Designing a nanobody against citrate lyase acyl carrier protein

The target is the citrate lyase acyl carrier protein of Shigella boydii serotype 18. The site spans one face of a helix, the edge of a neighbouring strand and the adjoining loops.

Target sequence: MKINQPAVAGTLESGDVMIRIAPLDTQDIDLQINSSVEKQFGDAIRTTILDVLAHYNVRGVQLNVDDKGTLDCILRARLEALLARASGIPTLPWEDCQ

Starting nanobody: DVQLVESGGGLVQAGGSLRLSCAASGFIGKVILMYWGRQAPGKGREWVSGIEVETDGPAYASSVKGRFTISRDNAKNTLYLQMNNLKPEDTALYYCAKIEQHGTRYRFYWGQGTQVTVSS

Predicted complex (target, then binder):
């Protein structure tokens, strides 16, 4: 998966996570995590992010993560939405489908 | 120089066992994750099993859980995959990978792989 543009997903609300992505000129991953929870949960968030990036073969990106007590399933959902947006696939809100 | 060298692949009959080894050498940063992936002919890359270095916590893909066991020898910088009850669908190029932390940056490294072929 090629990351072509900056994108953002999520919110700063309690129980959510905000993630920003931007392309880098290298093949590294620059990952900065600000978590409001204990260090052991921050390590779990890092592991989940790296696991998702490995599954989609995403490299050469900067990620900034601001965690407000997210769950693993929410983090994965936000990250997948982020990757879709940043790869040039727009995410359209479809409120009529509720 | 970072090198990952897989070994232990080969031809085995269905129901058989193999043990894969991955010798890691060369340091650059702190290793966060080590894992095995596989790629069957004409298919995408599949994550098989991983281990978080700080906790030694293993994880498995549902397709291999109960049949494969990941382990590592920290003193020898070696990752293992014990594969039991092998099936023809396990036929693939198996590769070892690691993720190192370099400050705020993370780098993926992987080997060239070792071929596993399971015959009926």

Structures and outcomes alike are computed, so every effect on binding is a plausible estimate rather than a measurement. Numbering is sequential along each chain, not by an antibody scheme.

At the start, the binder's CDR3 pairs with the target strand through backbone hydrogen bonds to Ile29 and Leu31, while CDR1 and CDR3 side chains cover Leu50 and Ala54 on the target helix. All edits are to the binder, and each trial starts from the current lead, initially this design.

Trial 1 makes Leu33Gln/Glu54Asn/Tyr106Arg. Leu33 rests on target Leu50, Glu54 lies near target Asp43, and Tyr106 pairs with the strand while covering target Leu31, Arg46 and Leu50. Predicted affinity falls, and no reliable pose emerges. Lost hydrophobic cover over Leu50 is a plausible cause.

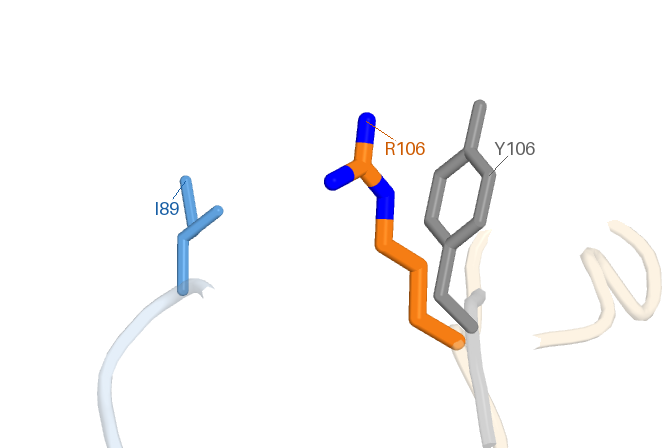
Tyr106Arg near target Ile89, with the old binder laid onto the new pose, the old side chain gray, the new one orange and the target blue. Each close-up shows one of several predicted models, with close polar atoms joined by dashes; the text counts only contacts that most of the models share.

Trial 2 tries Ile28Thr/Arg107Glu/Phe108Trp. Ile28 in CDR1 has no steady contact; in CDR3, Arg107 forms a salt bridge with target Asp28, and Phe108 sits among target Ile29, Ala54 and Arg59. The modelled interaction gets weaker, and the pose is uncertain. Charge reversal or an oversized ring could be responsible.

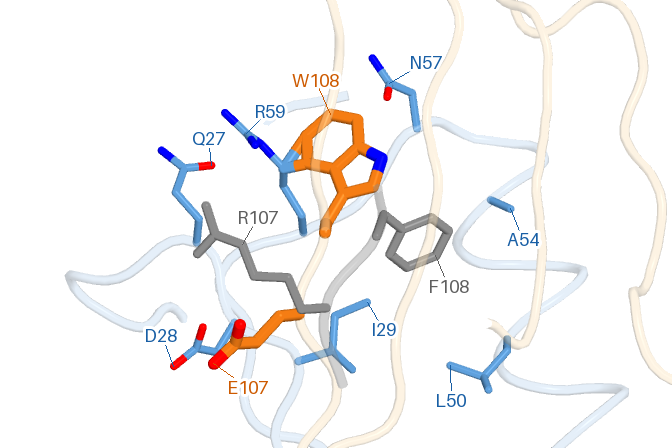
Phe108Trp and Arg107Glu with target Asp28, Ile29, Ala54 and Arg59.

In trial 3, Thr104Glu/Arg105Thr/Tyr106Ile replaces the strand-pairing residues and the arginine between them, which lies against target Asp28 and Asp30. The variant is inferior by the score and cannot be placed reliably. It probably gives up both charge attraction and aromatic packing.

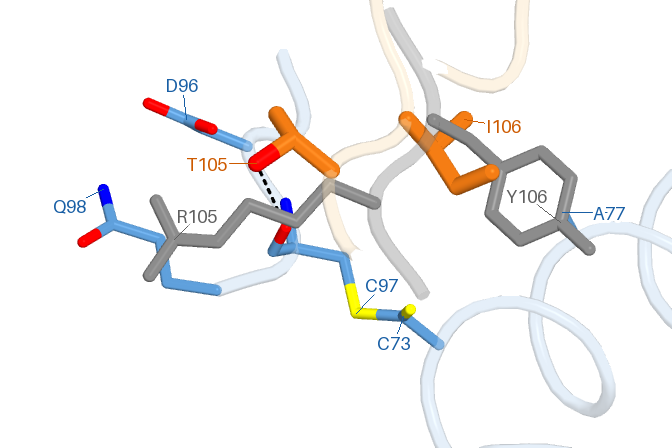
Tyr106Ile and Arg105Thr near target Cys73, Ala77 and Cys97, with the old binder laid onto the new pose.

Trial 4 tests Glu52Arg, at a CDR2 position that only grazes target Thr47. Predicted affinity is essentially unchanged, and the edit is not kept. Arg52 lies against Thr47 and forms a salt bridge with target Asp51, but nearby target Arg76 may cancel the benefit.

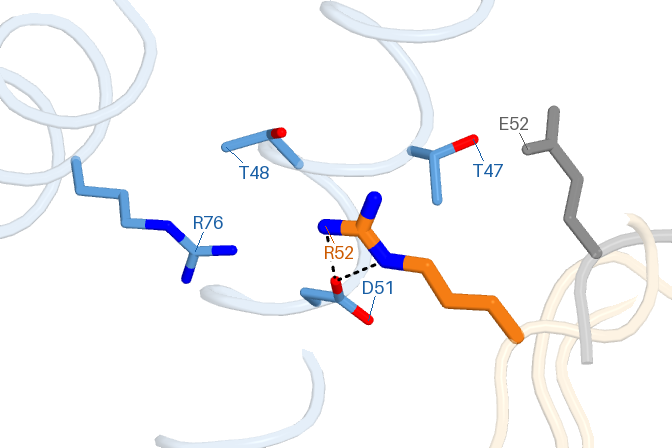
Glu52Arg with target Thr47, Thr48, Asp51 and Arg76.

Trial 5, Lys30Arg/Glu52Arg/Gly57Thr, combines that edit with changes at CDR1 and CDR2 positions lacking steady contacts. The modelled interface improves, and this becomes the current lead. Arg52 repeats its contacts and adds a hydrogen bond to target Thr48. Arg30 and Thr57 find no steady partner, so the contacts explain the gain only partly.

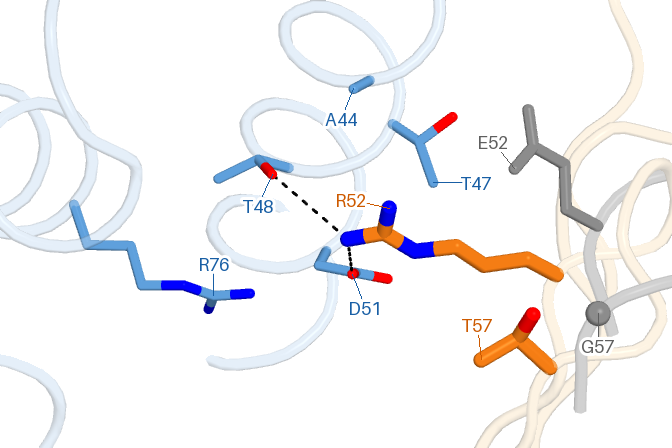
Glu52Arg and Gly57Thr with target Thr47, Thr48, Asp51 and Arg76.

Trial 6 introduces Tyr35Ile/Tyr106Asn/Phe108Leu. Tyr35 in CDR1 and Phe108 both touch target Ala54, while Tyr106 covers target Leu50 and now hydrogen bonds to target Arg46. Predicted affinity falls sharply, with no dependable pose. Removing these rings together likely strips out much of the central packing.

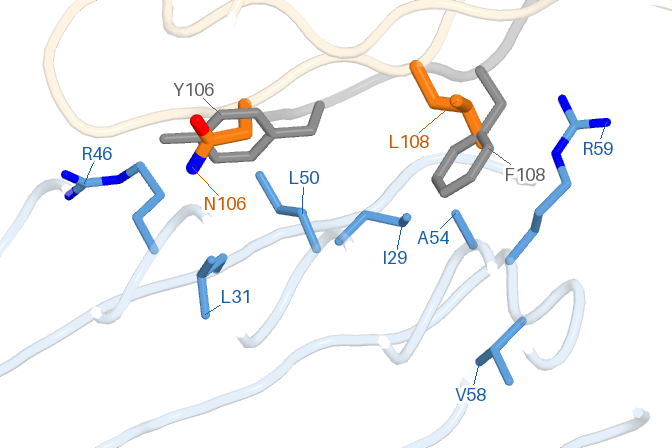
Tyr106Asn and Phe108Leu with target Ile29, Arg46, Leu50 and Ala54.

Trial 7 makes Glu54Lys, reversing the CDR2 charge beside target Asp43. The modelled interaction gets slightly stronger, and the edit is carried forward. Lys54 forms a salt bridge with Asp43, and binder Thr104 picks up target Gln32. Turning repulsion into attraction probably helps, though only a little.

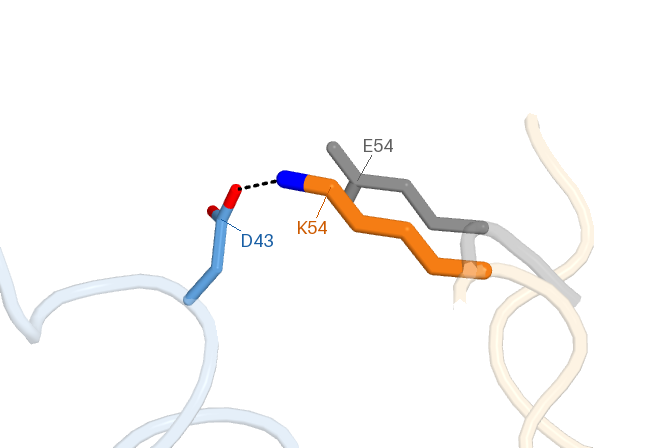
Glu54Lys with target Asp43.

Trial 8, Lys54Phe/Arg105Tyr/Phe108Tyr, alters that lysine, the arginine bridging target Asp28 and Asp30, and the ring beside target Ala54. The set is predicted to destabilize the complex. The salt bridges at 54 and 105 vanish, as does packing by binder Ile32 and Leu33 on the helix. These losses apparently outweigh any benefit from Tyr108's hydrogen bonds to the backbone of target Leu53, Ala54 and Val58.

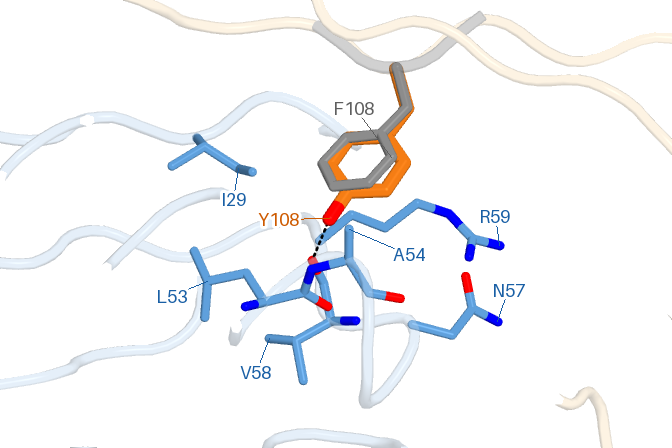
Phe108Tyr with target Ile29, Leu53, Ala54, Val58 and Arg59.

Trial 9 applies Arg52Pro/Lys54Gly/Phe108Met, replacing the partners of target Asp51 and Asp43 along with the same ring. Predicted affinity rises, and all three edits enter the current lead. Both CDR2 salt bridges go, though Pro52 still touches target Thr47. Met108 keeps the ring's contacts and also reaches target Leu53. A flexible hydrophobic chain may fit this pocket better, but a reshaped CDR2 could also contribute.

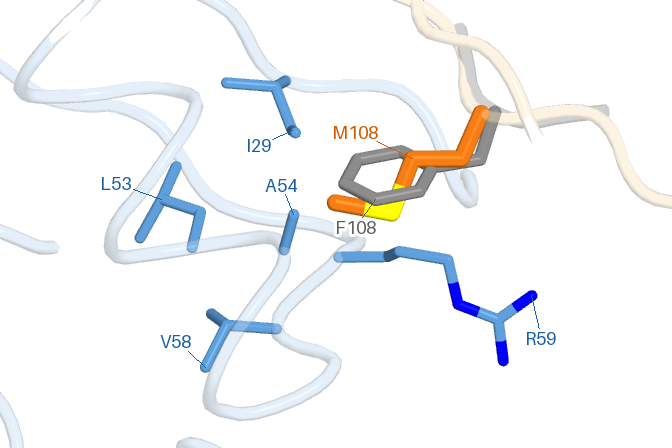
Phe108Met with target Ile29, Leu53, Ala54 and Arg59.

Trial 10 is Pro52His/Thr57Ala/Met108Gln, changing the proline on target Thr47, a threonine without contacts and the pocket methionine. The modelled interface deteriorates greatly. His52 hydrogen bonds to target Asp51 and Gln108 to the backbone of target Val58, but the pocket packing and some CDR1 contacts disappear. Polar bonds seem a poor substitute, even with new framework contacts to target Trp94.

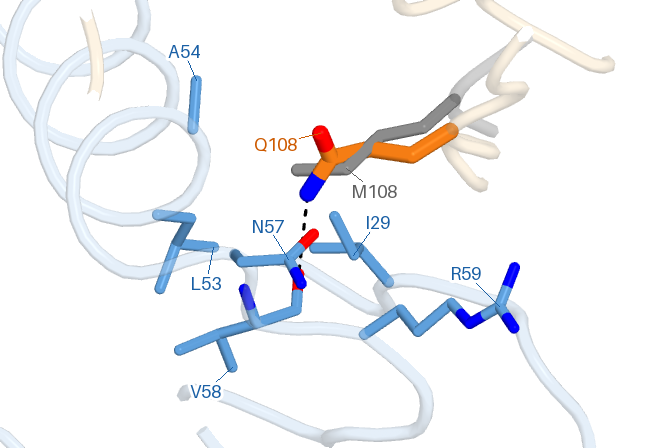
Met108Gln with target Ile29, Leu53, Ala54 and Val58.

In trial 11, Pro52Arg/Gly54Glu/Met108Glu changes the same proline and methionine, plus a glycine with no steady partner. The modelled interaction gets weaker. Glu108 forms a salt bridge with target Arg59 but leaves the hydrophobic residues, Glu54 faces target Asp43, and binder Tyr106 loses target Arg46. A vacated pocket and renewed repulsion may both matter.

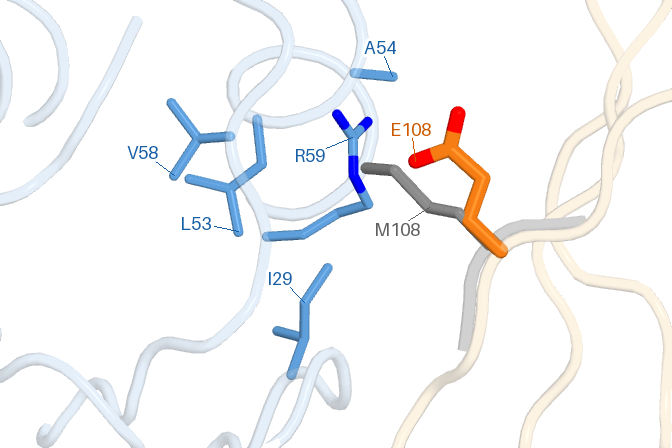
Met108Glu with target Ile29, Leu53, Ala54 and Arg59.

Trial 12 makes Leu33Tyr/Ile99Phe/Arg105Asn. Leu33 now touches target Asp51, Ile99 in CDR3 rests on target Leu50, and Arg105 bridges target Asp28 and Asp30. The result is far inferior by the score, with an unresolved pose. Larger rings may crowd the helix, while asparagine forfeits the charge pairing.

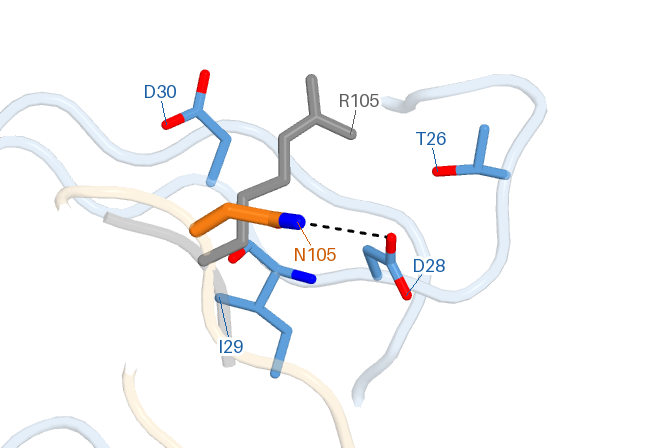
Arg105Asn with target Thr26, Asp28, Ile29 and Asp30.

Trial 13 tries Pro52Arg/Gly54Glu/Arg107Glu, at the contact with target Thr47, the free glycine and a salt bridge to target Asp28. Predicted affinity falls. Arg52 regains target Asp51, but Glu54 and Glu107 sit beside target Asp43 and Asp28 respectively, and binder Met108 loses target Arg59. Repulsion between acids is the likely cost.

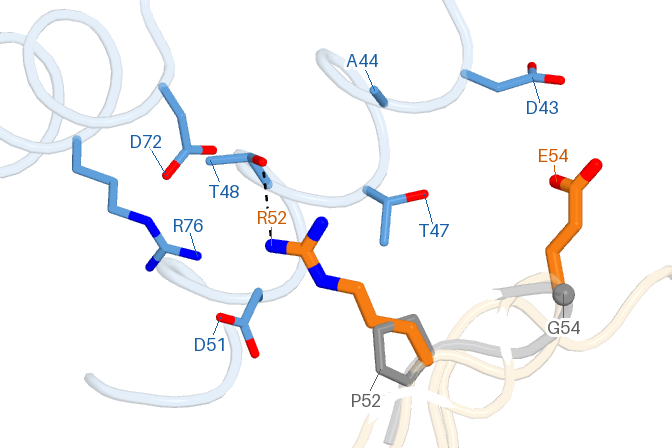
Pro52Arg and Gly54Glu with target Asp43, Thr47, Asp51 and Arg76.

Trial 14 isolates Met108Ile, in the pocket lined by target Ile29, Leu53, Ala54 and Arg59. The edit is predicted to destabilize the complex. Ile108 merely brushes target Ile29, Val58 and Arg59. Hydrophobicity alone appears insufficient, as the shorter, branched chain probably cannot reach as deep.

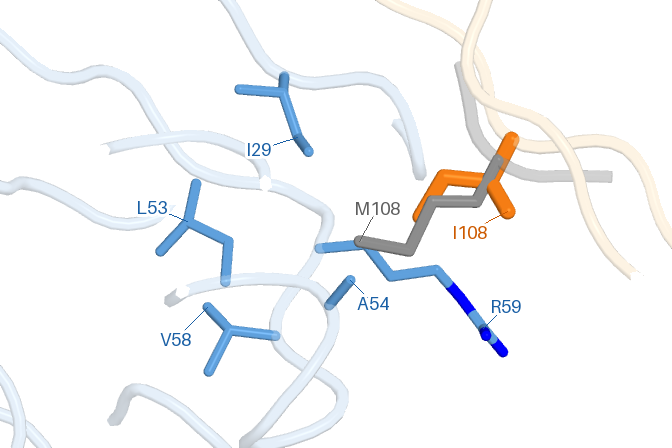
Met108Ile with target Ile29, Leu53, Val58 and Arg59.

Trial 15 combines Gln101Asp/Thr104Leu/Met108Arg in CDR3. In the current lead, Gln101 has no steady contact, Thr104 skims the target strand and Met108 fills the pocket. The modelled interaction gets much weaker, and no trustworthy pose remains. A positive charge in a hydrophobic pocket beside target Arg59 is one likely cause.

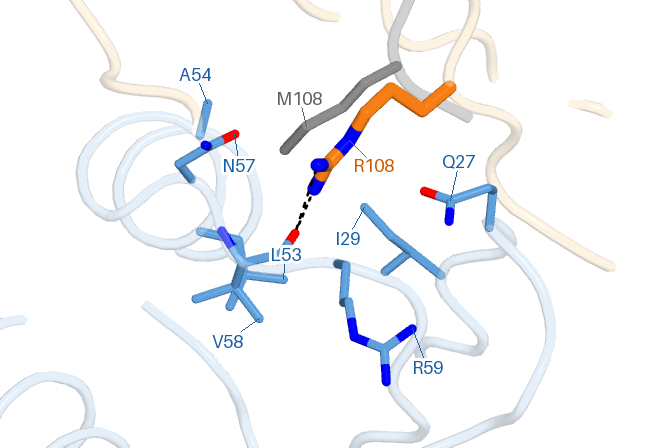
Met108Arg with target Ile29, Leu53, Ala54 and Arg59.

In trial 16, Ile28Thr/Asp56Gly/Arg107Pro changes two residues without steady contacts and an arginine paired with target Asp28. Predicted affinity falls steeply, and the placement is uncertain. Proline removes the charge and may distort the backbone next to the strand pairing, though the other edits could act indirectly.

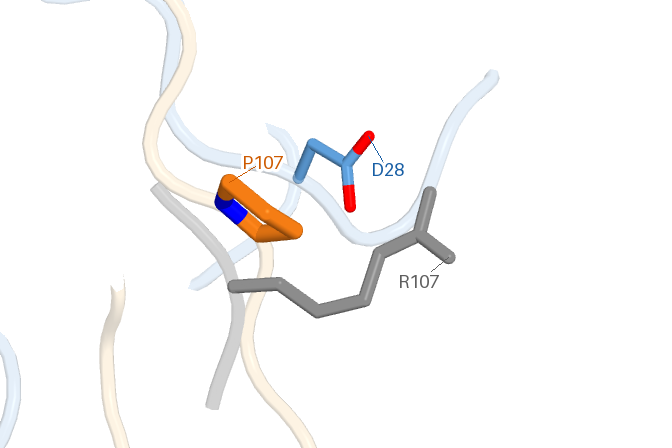
Arg107Pro with target Asp28.

Trial 17 tests Thr104Asn, where threonine lightly touches target Ile29, Asp30 and Leu31. The variant is slightly inferior by the score. Asn104 makes the same faint contacts, but binder Arg105 loses Asp30 and binder Pro52 loses target Thr47, suggesting a small indirect cost.

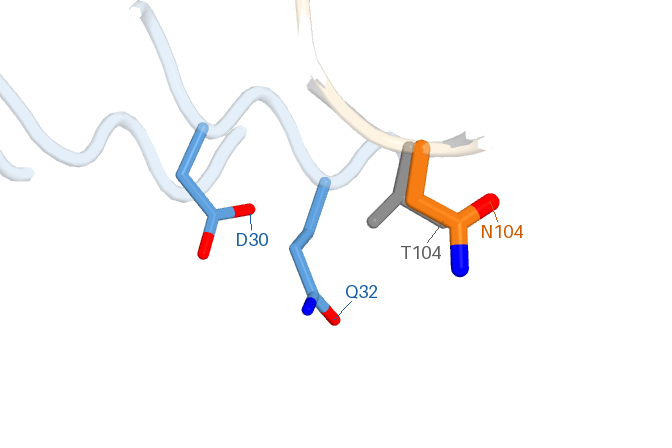
Thr104Asn with target Asp30 and Gln32.

Trial 18, Ile99Asp/Arg105Lys/Met108Gln, alters the contacts with target Leu50, the aspartates by the strand and the pocket. The modelled interface deteriorates severely, leaving no reliable pose. Since lysine preserves the charge, the polar replacements at hydrophobic positions are the stronger suspects.

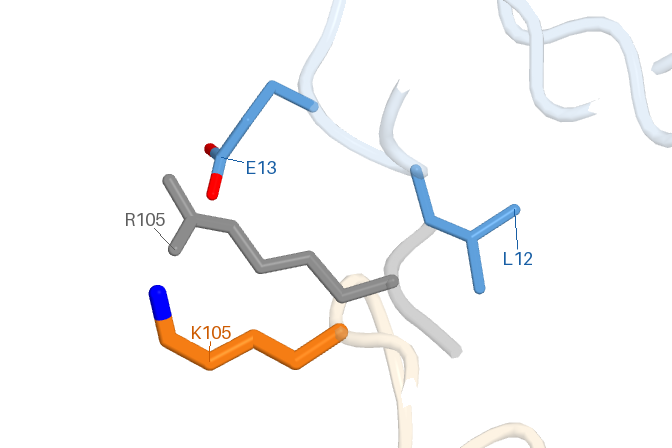
Arg105Lys near target Leu12 and Glu13, with the old binder laid onto the new pose.

Trial 19 makes Pro52Arg/Asp56Gly/Met108Phe, at the contact with target Thr47, a CDR2 aspartate with no steady partner and the pocket. The set is predicted to destabilize the complex greatly. Phe108 misses target Leu53, and Arg52 approaches target Arg76 without bridging to target Asp51. Both residues served in earlier leads, so the contacts may not explain so large a drop; Asp56Gly could also unsettle CDR2.

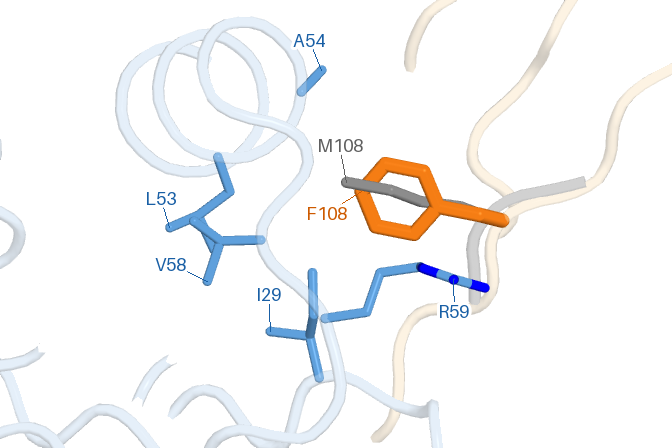
Met108Phe with target Ile29, Leu53, Ala54 and Arg59.

The best design overall comes from trial 9 and carries Lys30Arg/Glu52Pro/Glu54Gly/Gly57Thr/Phe108Met relative to the start. It is far superior to the start by the score, and its interface is predicted with moderate confidence.

Final nanobody: DVQLVESGGGLVQAGGSLRLSCAASGFIGRVILMYWGRQAPGKGREWVSGIPVGTDTPAYASSVKGRFTISRDNAKNTLYLQMNNLKPEDTALYYCAKIEQHGTRYRMYWGQGTQVTVSS

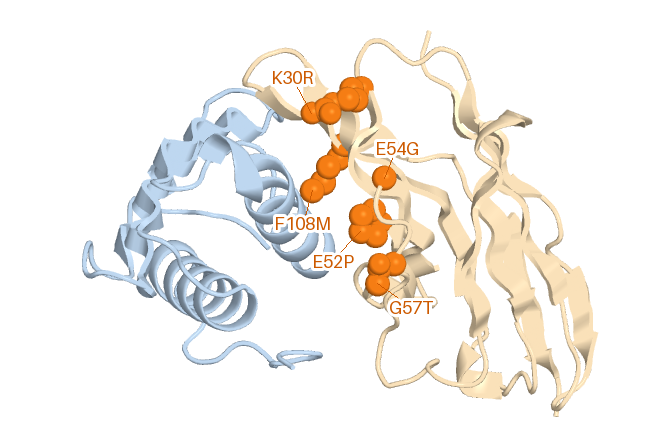
The final complex, with the target pale blue, the binder pale orange and side chains that differ from the start as orange spheres.

The predictions favor a binder whose CDR3 carries the interface. Tyr106 pairs with the backbone of target Ile29 and covers target Leu31, Arg46 and Leu50, while Arg105 and Arg107 supply positive charge to the target's Asp28 and Asp30 patch. Position 108 appears to want a long, flexible hydrophobic chain such as methionine that reaches target Leu53. Binder Ile32, Leu33, Tyr35, Trp47 and Ile99 cover the helix, and Trp110 rests on target Arg59. In CDR2, proline at 52 and glycine at 54 serve in the best combination, and salt bridges there seem dispensable.

The predictions disfavor polar or charged residues and isoleucine at 108, acids facing target Asp28 or Asp43, loss of the ring at 106, and polar or bulkier replacements at 33 and 99. Most of these preferences are inferred from combined edits. The most direct predicted evidence is for methionine over isoleucine at 108 and, slightly, for lysine over glutamate at 54 and threonine over asparagine at 104.